# Reading a nanobody interface on a DUF2141 protein

The surface covered by this binder is a patch of strands, loops and a little helix on a DUF2141 domain-containing protein from Bacteroidota. It mixes hydrophobic side chains with acidic and basic ones. The binder is a 116-residue nanobody with three variable loops, CDR1, CDR2 and CDR3. Every structure and outcome here comes from comparing computed models, and none is measured.

Target sequence: MKKLSVILSLIACGLGAQSQDLEVVIKNIQNNKGSILVGLFTSKDSFMKEDFRSEKVKASGSEVIVTFRNLPKGDYAISIIHDEDENGEIDSNLFGIPKEGFGFGNDAMGTFGPPSFDKAKISFMGTKKTEVVNLRYM

Starting nanobody: EVQLVESGGGLVQAGGSLGLSCSASGLTFSKYHMGWYRQAPGKQREFVARISRGGNTKYADTVKGRFTISRDNAKNTVYLQMNSLKPEDTAVYYCSSSGVWSPEYWGQGTLVTVSS

This is the structural model for those sequences.
């Protein structure tokens, strides 16, 4: 049937042409000052040093969504900072270091600092994925 | 190893201009915020200017309108153009860098002397 062949062709074209996204849902936002910064890291050596990609959104409501479009397959550690500093200002000792709100992939925690890369990483298989991270405030 | 190396310091008469440069190595420059601080004799180090990795700038009130920070990611270099210099601008000027996630790095400084 001609209609069946056309349907299969359209489905294949649609699947082959679509980019897949990682959505990061940031929950437990306790104030709406400043911005939420989300970083993706691809290795132990780069973790908490140099992001592979990052996104920034204004803090609003109790949760926000950050989308990483066209993300390659792979493992990514996720780190999130609530930068309440309204302009991302650089102070005398630190540049843009947040005082409050943080989170990591898998809601991972370290003993006295950030978790390991392996505990904070998720696997992105090239299909649309949603990762939920709950912010903590100290 | 991260290194920040300042250059362009020297002696200049009041009302004059001077351009400082800071070359960075050992980091992915485009991912770092860059800044300038200064320390006059007998005083604490103070903020002068900064430029985010996205290009946003901030200045101390004492230098607004006279100083301009800029960056060239292709050359791994941050600049400070200083115009209308005053004797109060005499200091050692330090280049600094910071990532969102990483600790701060500092240069050795370059001396600027503004004579009246």
């Amino acid at each position: 049937m001609k209609k069946l062949s056309v349907i299969l062709s359209l489905i294949a074209c649609g699947l082959g042409a679509q980019s897949q996204d990682l959505e990061v849902v940031i929950k437990n936002i306790q104030n709406n000052k400043g911005s939420i910064l989300v970083g993706l890291f691809t290795s132990k050596d780069s973790f908490m040093k140099e992001d592979f990609r990052s996104e920034k959104v204004k803090a609003s409501g109790s949760e926000v969504i950050v989308t990483f479009r066209n993300l390659p397959k792979g493992d990514y550690a996720i780190s999130i900072i609530h930068d309440e500093d309204e302009n991302g200002e650089i102070d005398s000792n630190l540049f843009g270091i947040p005082k409050e709100g943080f989170g990591f992939g898998n809601d991972a925690m370290g003993t006295f600092g950030p978790p390991s890369f392996d505990k904070a990483k998720i696997s992105f298989m090239g299909t649309k994925k949603t990762e939920v991270v709950n912010l903590r405030y100290m | 190893e991260v290194q920040l190396v300042e250059s362009g310091g020297g002696l200049v008469q009041a009302g004059g201009s001077l351009g400082l440069s800071c070359s960075a190595s050992g980091l992915t420059f485009s991912k770092y915020h860059m800044g300038w601080y200064r320390q006059a004799p007998g005083k604490q180090r103070e903020f002068v200017a900064r430029i985010s990795r996205g290009g946003n700038t901030k200045y101390a009130d004492t230098v607004k309108g006279r100083f301009t920070i800029s960056r060239d990611n292709a050359k791994n270099t941050v600049y400070l153009q200083m115009n209308s210099l005053k004797p109060e601008d005499t200091a050692v000027y330090y280049c600094s860098s910071s990532g969102v996630w990483s600790p701060e790095y500092w240069g050795q400084g370059t001396l600027v002397t503004v004579s009246s």

Residues are numbered sequentially along each chain, without an antibody numbering scheme. Each variant is built on the current lead, the best design so far, and compared with it. The first lead is the starting nanobody, which has no reliable modelled position on the target.

## 1. K58S

Q: What happens when the binder's Lys58, in CDR2, is replaced by serine?

A: Predicted affinity decreases, and the starting design remains the current lead. The replacement trades a long, positive side chain for a short, neutral one. Neither version settles convincingly on the target, so there are no dependable contacts to explain the difference.

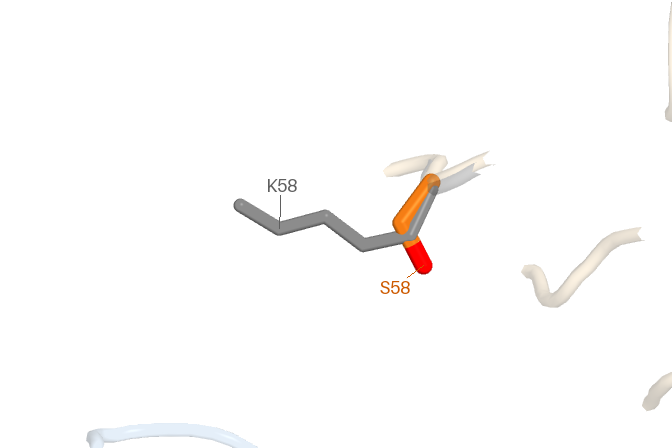
K58S, with the old binder laid onto the new pose, shows the old side chain in gray and the new one in orange, while target residues, blue in these close-ups, are too distant to be drawn. Dashes in these pictures mark polar contacts in a single prediction; the text follows the consensus of the predictions, so the two can differ.

## 2. V100P

Q: How does the design respond to proline in place of the binder's Val100, in CDR3?

A: Predicted affinity increases, making this variant the current lead. With valine, the binder has no trustworthy placement. With proline it has one, and Pro100 rests against Leu37 on a target strand. Proline offers a nonpolar ring suited to leucine and also restricts the backbone, so it may both supply a contact and hold CDR3 in a useful shape.

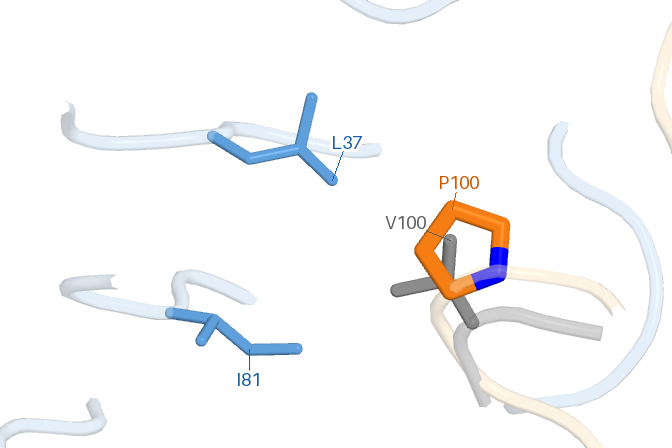
V100P is shown with target residues Leu37 and Ile81.

## 3. S98K

Q: The binder's Ser98, in CDR3, becomes lysine. What follows?

A: The variant brings an increase in predicted affinity and takes over as the current lead, with V100P retained. Serine lies against the target's Ile90, whereas lysine finds no consistent partner, and the binder changes position. The local contacts do not explain the gain, which may come from the new placement as a whole.

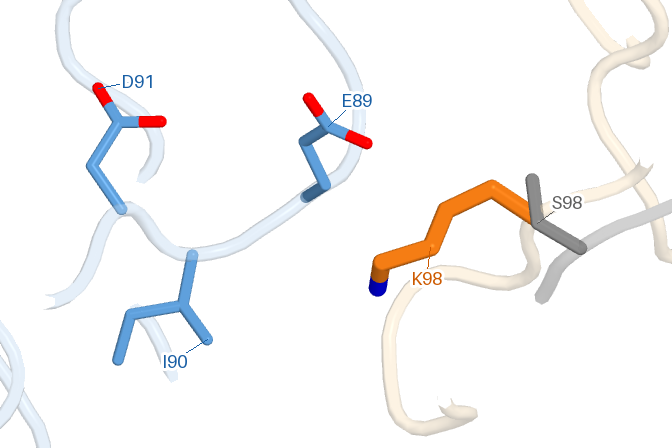
S98K is shown with target residues Glu89, Ile90 and Asp91.

## 4. Y32W

Q: What does tryptophan do in place of the binder's Tyr32, in CDR1?

A: It decreases predicted affinity, so Tyr32 stays. Both aromatic residues lie against the target's Glu50 and hydrogen-bond to it. The losses are elsewhere: the binder's Lys31, Trp101 and Ser102 give up their packing with the target's Glu50, Asp51 and Lys49, respectively. The larger ring appears to keep its own contact while disturbing the fit of other residues along this target loop.

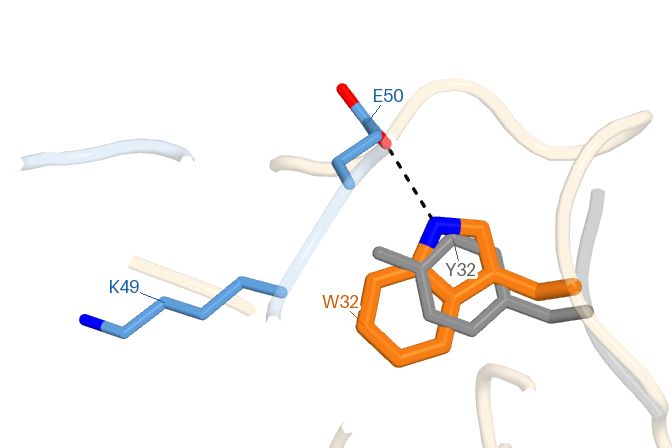
Y32W is shown with target residues Lys49 and Glu50.

## 5. K98Y

Q: How does the binder fare with tyrosine replacing Lys98 in CDR3?

A: Predicted affinity decreases sharply, and the current lead keeps its lysine. Lys98 has no regular partner in the lead, and tyrosine only grazes the target's Glu89. Meanwhile, the binder's Lys31 loses its packing against the target's Glu50. Lysine's flexibility or its charge may suit these acidic surroundings better than a rigid, neutral ring, though the contacts say little about why the drop is so large.

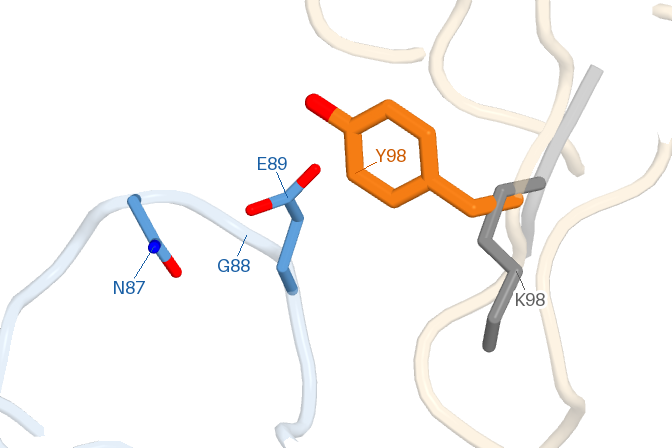
K98Y is shown with target residues Asn87, Gly88 and Glu89.

## 6. R53K

Q: What is the effect of exchanging the binder's Arg53, in CDR2, for lysine?

A: A decrease in predicted affinity follows, and the replacement is dropped. Arginine lightly brushes the target's Leu37, Asp51 and Ser54, while lysine keeps no lasting contact. The packing of binder Lys31 against target Glu50 also disappears. Since both residues are positive, the difference probably lies in arginine's longer reach and its broad guanidinium group, which can donate hydrogen bonds in several directions.

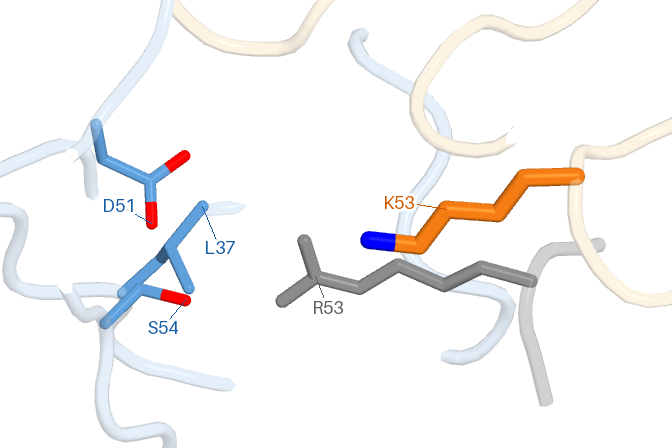
R53K is shown with target residues Leu37, Asp51 and Ser54.

## 7. Y32E

Q: Suppose the binder's Tyr32, in CDR1, becomes glutamate. What changes?

A: Predicted affinity decreases steeply, leaving the current lead in place. Tyrosine packs against the target's Glu50 and hydrogen-bonds to it, but with glutamate the binder can no longer be placed reliably. A likely cause is the loss of the ring combined with a negative charge introduced beside another. Taken with Y32W, this suggests that the site prefers a neutral aromatic residue of tyrosine's size.

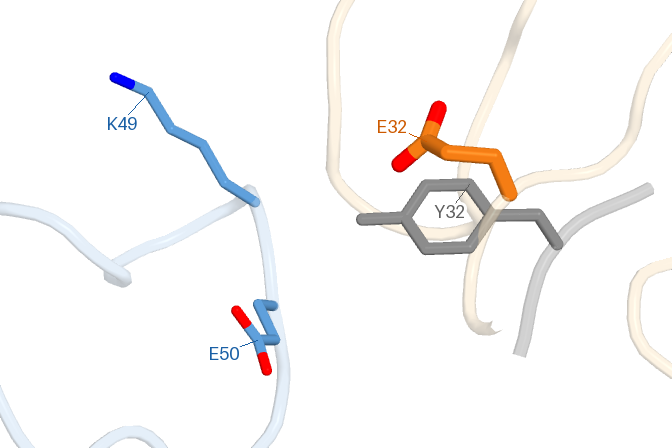
Y32E is shown with target residues Lys49 and Glu50.

## 8. G99T

Q: What comes of replacing the binder's Gly99, in CDR3, with threonine?

A: Predicted affinity increases greatly, and the current lead now carries V100P, S98K and G99T. Glycine makes no persistent contact. Threonine hydrogen-bonds to the backbone of the target's Lys49 and nestles against both Lys49 and Glu50. The binder shifts, and its Lys31 stops packing against the target's Glu50.

With a hydroxyl and a methyl group on a short side chain, threonine is well suited to gripping an exposed loop at close range. It may also make CDR3 less floppy than glycine does. Losing the Lys31 contact is evidently compatible with a gain, a reason not to blame earlier decreases on that loss alone.

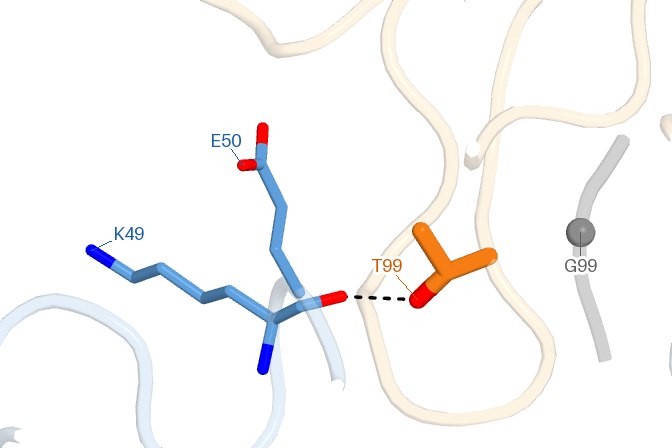
G99T is shown with target residues Lys49 and Glu50.

## 9. S102Y

Q: Where does tyrosine in place of the binder's Ser102, in CDR3, leave the design?

A: The result is a decrease in predicted affinity, so serine is kept. Either residue sits against the target's Lys49. However, the binder's neighboring Trp101 gains packing with that lysine and loses it with the target's Asp51. The added bulk seems to nudge the tryptophan into a less favorable position.

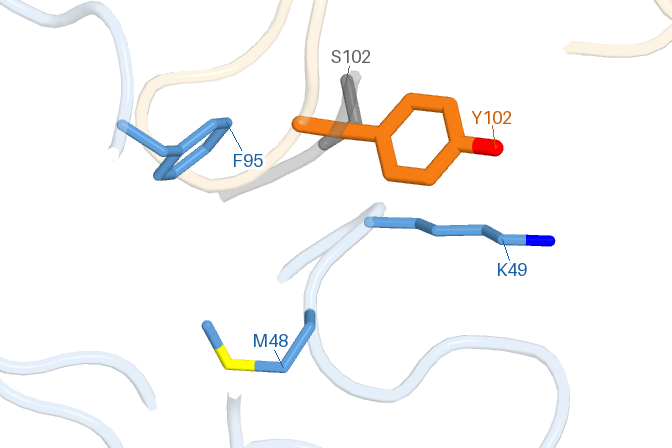
S102Y is shown with target residues Met48, Lys49 and Phe95.

## 10. I51T

Q: What happens if the binder's Ile51, in CDR2, becomes threonine?

A: Predicted affinity is essentially unchanged, and the current lead stands. Neither residue touches the target consistently. A smaller, more polar side chain is probably tolerated because this position contributes little directly to the interface.

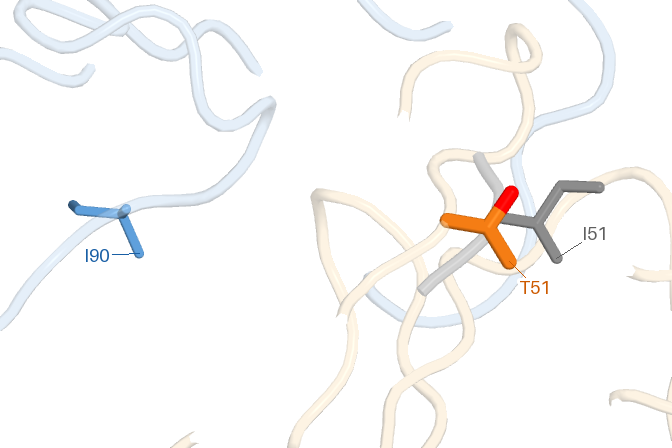
I51T is shown with target residue Ile90.

## 11. E104V

Q: How does valine compare with the binder's Glu104 in CDR3?

A: Predicted affinity holds about level, and the replacement is not carried forward. Glutamate leans against the target's Phe95, in a helical stretch. Valine has no stable contact, and the binder moves. That packing therefore looks dispensable, or else the new placement makes up for it. A hydrophobic residue near a phenylalanine does not automatically reach it.

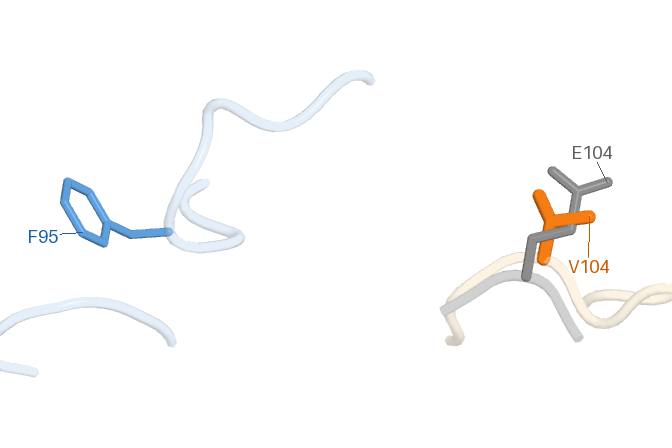
E104V is shown with target residue Phe95.

## 12. S102R

Q: What results when arginine replaces the binder's Ser102 in CDR3?

A: There is a large decrease in predicted affinity, and the current lead keeps serine. Arginine still lies against the target's Lys49, but now brings a positive charge close to that lysine. The binder shifts, and its Lys98 gains packing and a salt bridge with the target's Glu89, which do not rescue the variant.

Both larger residues tried at binder position 102 do worse than serine, suggesting limited room. Charge repulsion plausibly explains why arginine costs more than tyrosine.

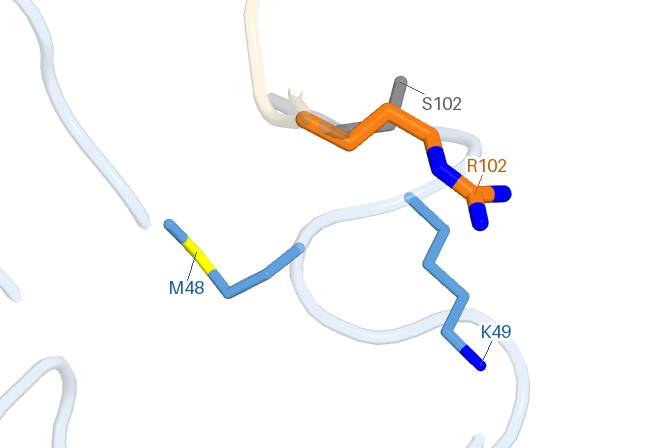
S102R is shown with target residues Met48 and Lys49.

## 13. K98V

Q: The binder's Lys98, in CDR3, is changed to valine. How does this variant do?

A: Predicted affinity decreases markedly, so Lys98 is retained. In the current lead, which has shifted since lysine was introduced, Lys98 lies against the target's Phe95. Valine makes no sustained contact, and the binder moves again. Binder Lys31 loses its hydrogen bond to the backbone of target Phe52, and binder Ser102 parts from target Lys49.

Lysine has outperformed serine, tyrosine and valine here. Its long, flexible, positive side chain may support the overall placement, although these comparisons cannot separate shape from charge.

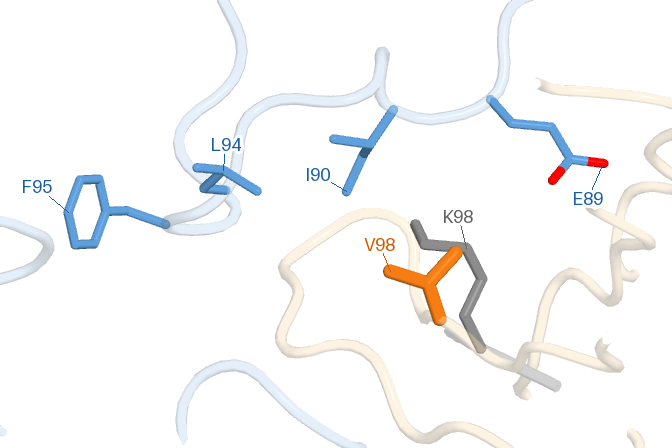
K98V is shown with target residues Glu89, Ile90, Leu94 and Phe95.

## 14. N56H

Q: What is the effect of histidine in place of the binder's Asn56, in CDR2?

A: Predicted affinity stays much the same, as does the current lead. Asparagine has no fixed partner, and histidine only skims the target's Asn87. Such a glancing contact is apparently too weak to matter.

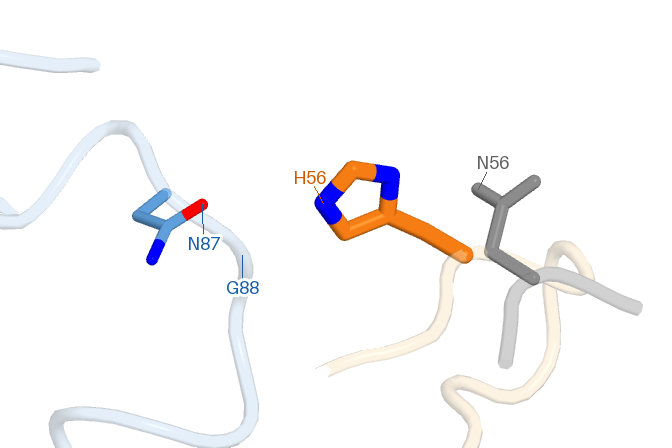
N56H is shown with target residues Asn87 and Gly88.

## 15. N56Y

Q: And what happens when the binder's Asn56 becomes tyrosine?

A: No appreciable change in predicted affinity appears, and Asn56 stays. Neither asparagine nor tyrosine engages the target steadily. Together with the histidine result, this suggests a position at the edge of the interface, with room for a ring but little to gain from one.

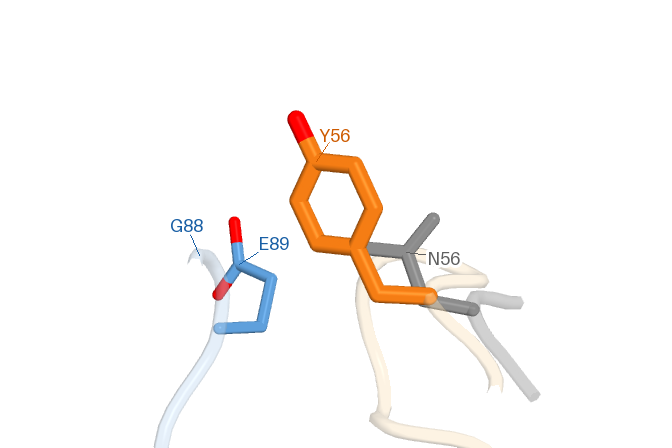
N56Y is shown with target residues Gly88 and Glu89.

## The resulting design

The best design overall is variant 8, combining S98K, G99T and V100P at adjacent CDR3 positions. Its predicted affinity is far higher than that of the start, and its interface is modelled with confidence.

Final nanobody: EVQLVESGGGLVQAGGSLGLSCSASGLTFSKYHMGWYRQAPGKQREFVARISRGGNTKYADTVKGRFTISRDNAKNTVYLQMNSLKPEDTAVYYCSSKTPWSPEYWGQGTLVTVSS

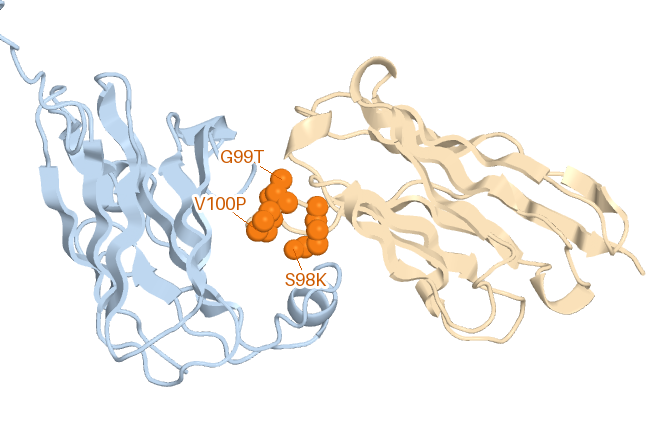
The whole final complex is shown with the target in pale blue, the binder in pale orange and the side chains that differ from the start as orange spheres.

## What this target wants from a binder

The predictions favor an interface centered on CDR3. The binder's Trp101 spreads its large ring across the target's Leu37, Val38, Gly39, Phe41, Met48, Asp51, Ser79 and Ile81, and hydrogen-bonds to Asp51. It is never replaced, so its importance is inferred from these contacts. Around it, the favored binder residues are a long, flexible lysine at 98 against target Phe95, a compact hydrogen-bonding threonine at 99 against target Lys49 and Glu50, a rigid proline at 100 against target Leu37, and a small, neutral serine at 102 beside target Lys49.

The target's acidic loop also draws polar partners from the other CDRs. Binder Tyr32 and Thr28 hydrogen-bond to target Glu50, and binder Lys31 to the backbone of target Asp51 and Phe52. Binder Arg53, preferred over lysine, forms a salt bridge with target Asp51 and a hydrogen bond with target Ser54. Outside that loop, binder His33 rests against target Asp91. Of these binder residues, Thr28, Lys31 and His33 are untested.

Binder positions 51, 56 and 104 tolerate the replacements tried without benefiting from them. The predictions favor avoiding extra bulk at binder positions 32 and 102, giving up the lysine at 98, and above all placing a like charge next to the target's Lys49 or Glu50.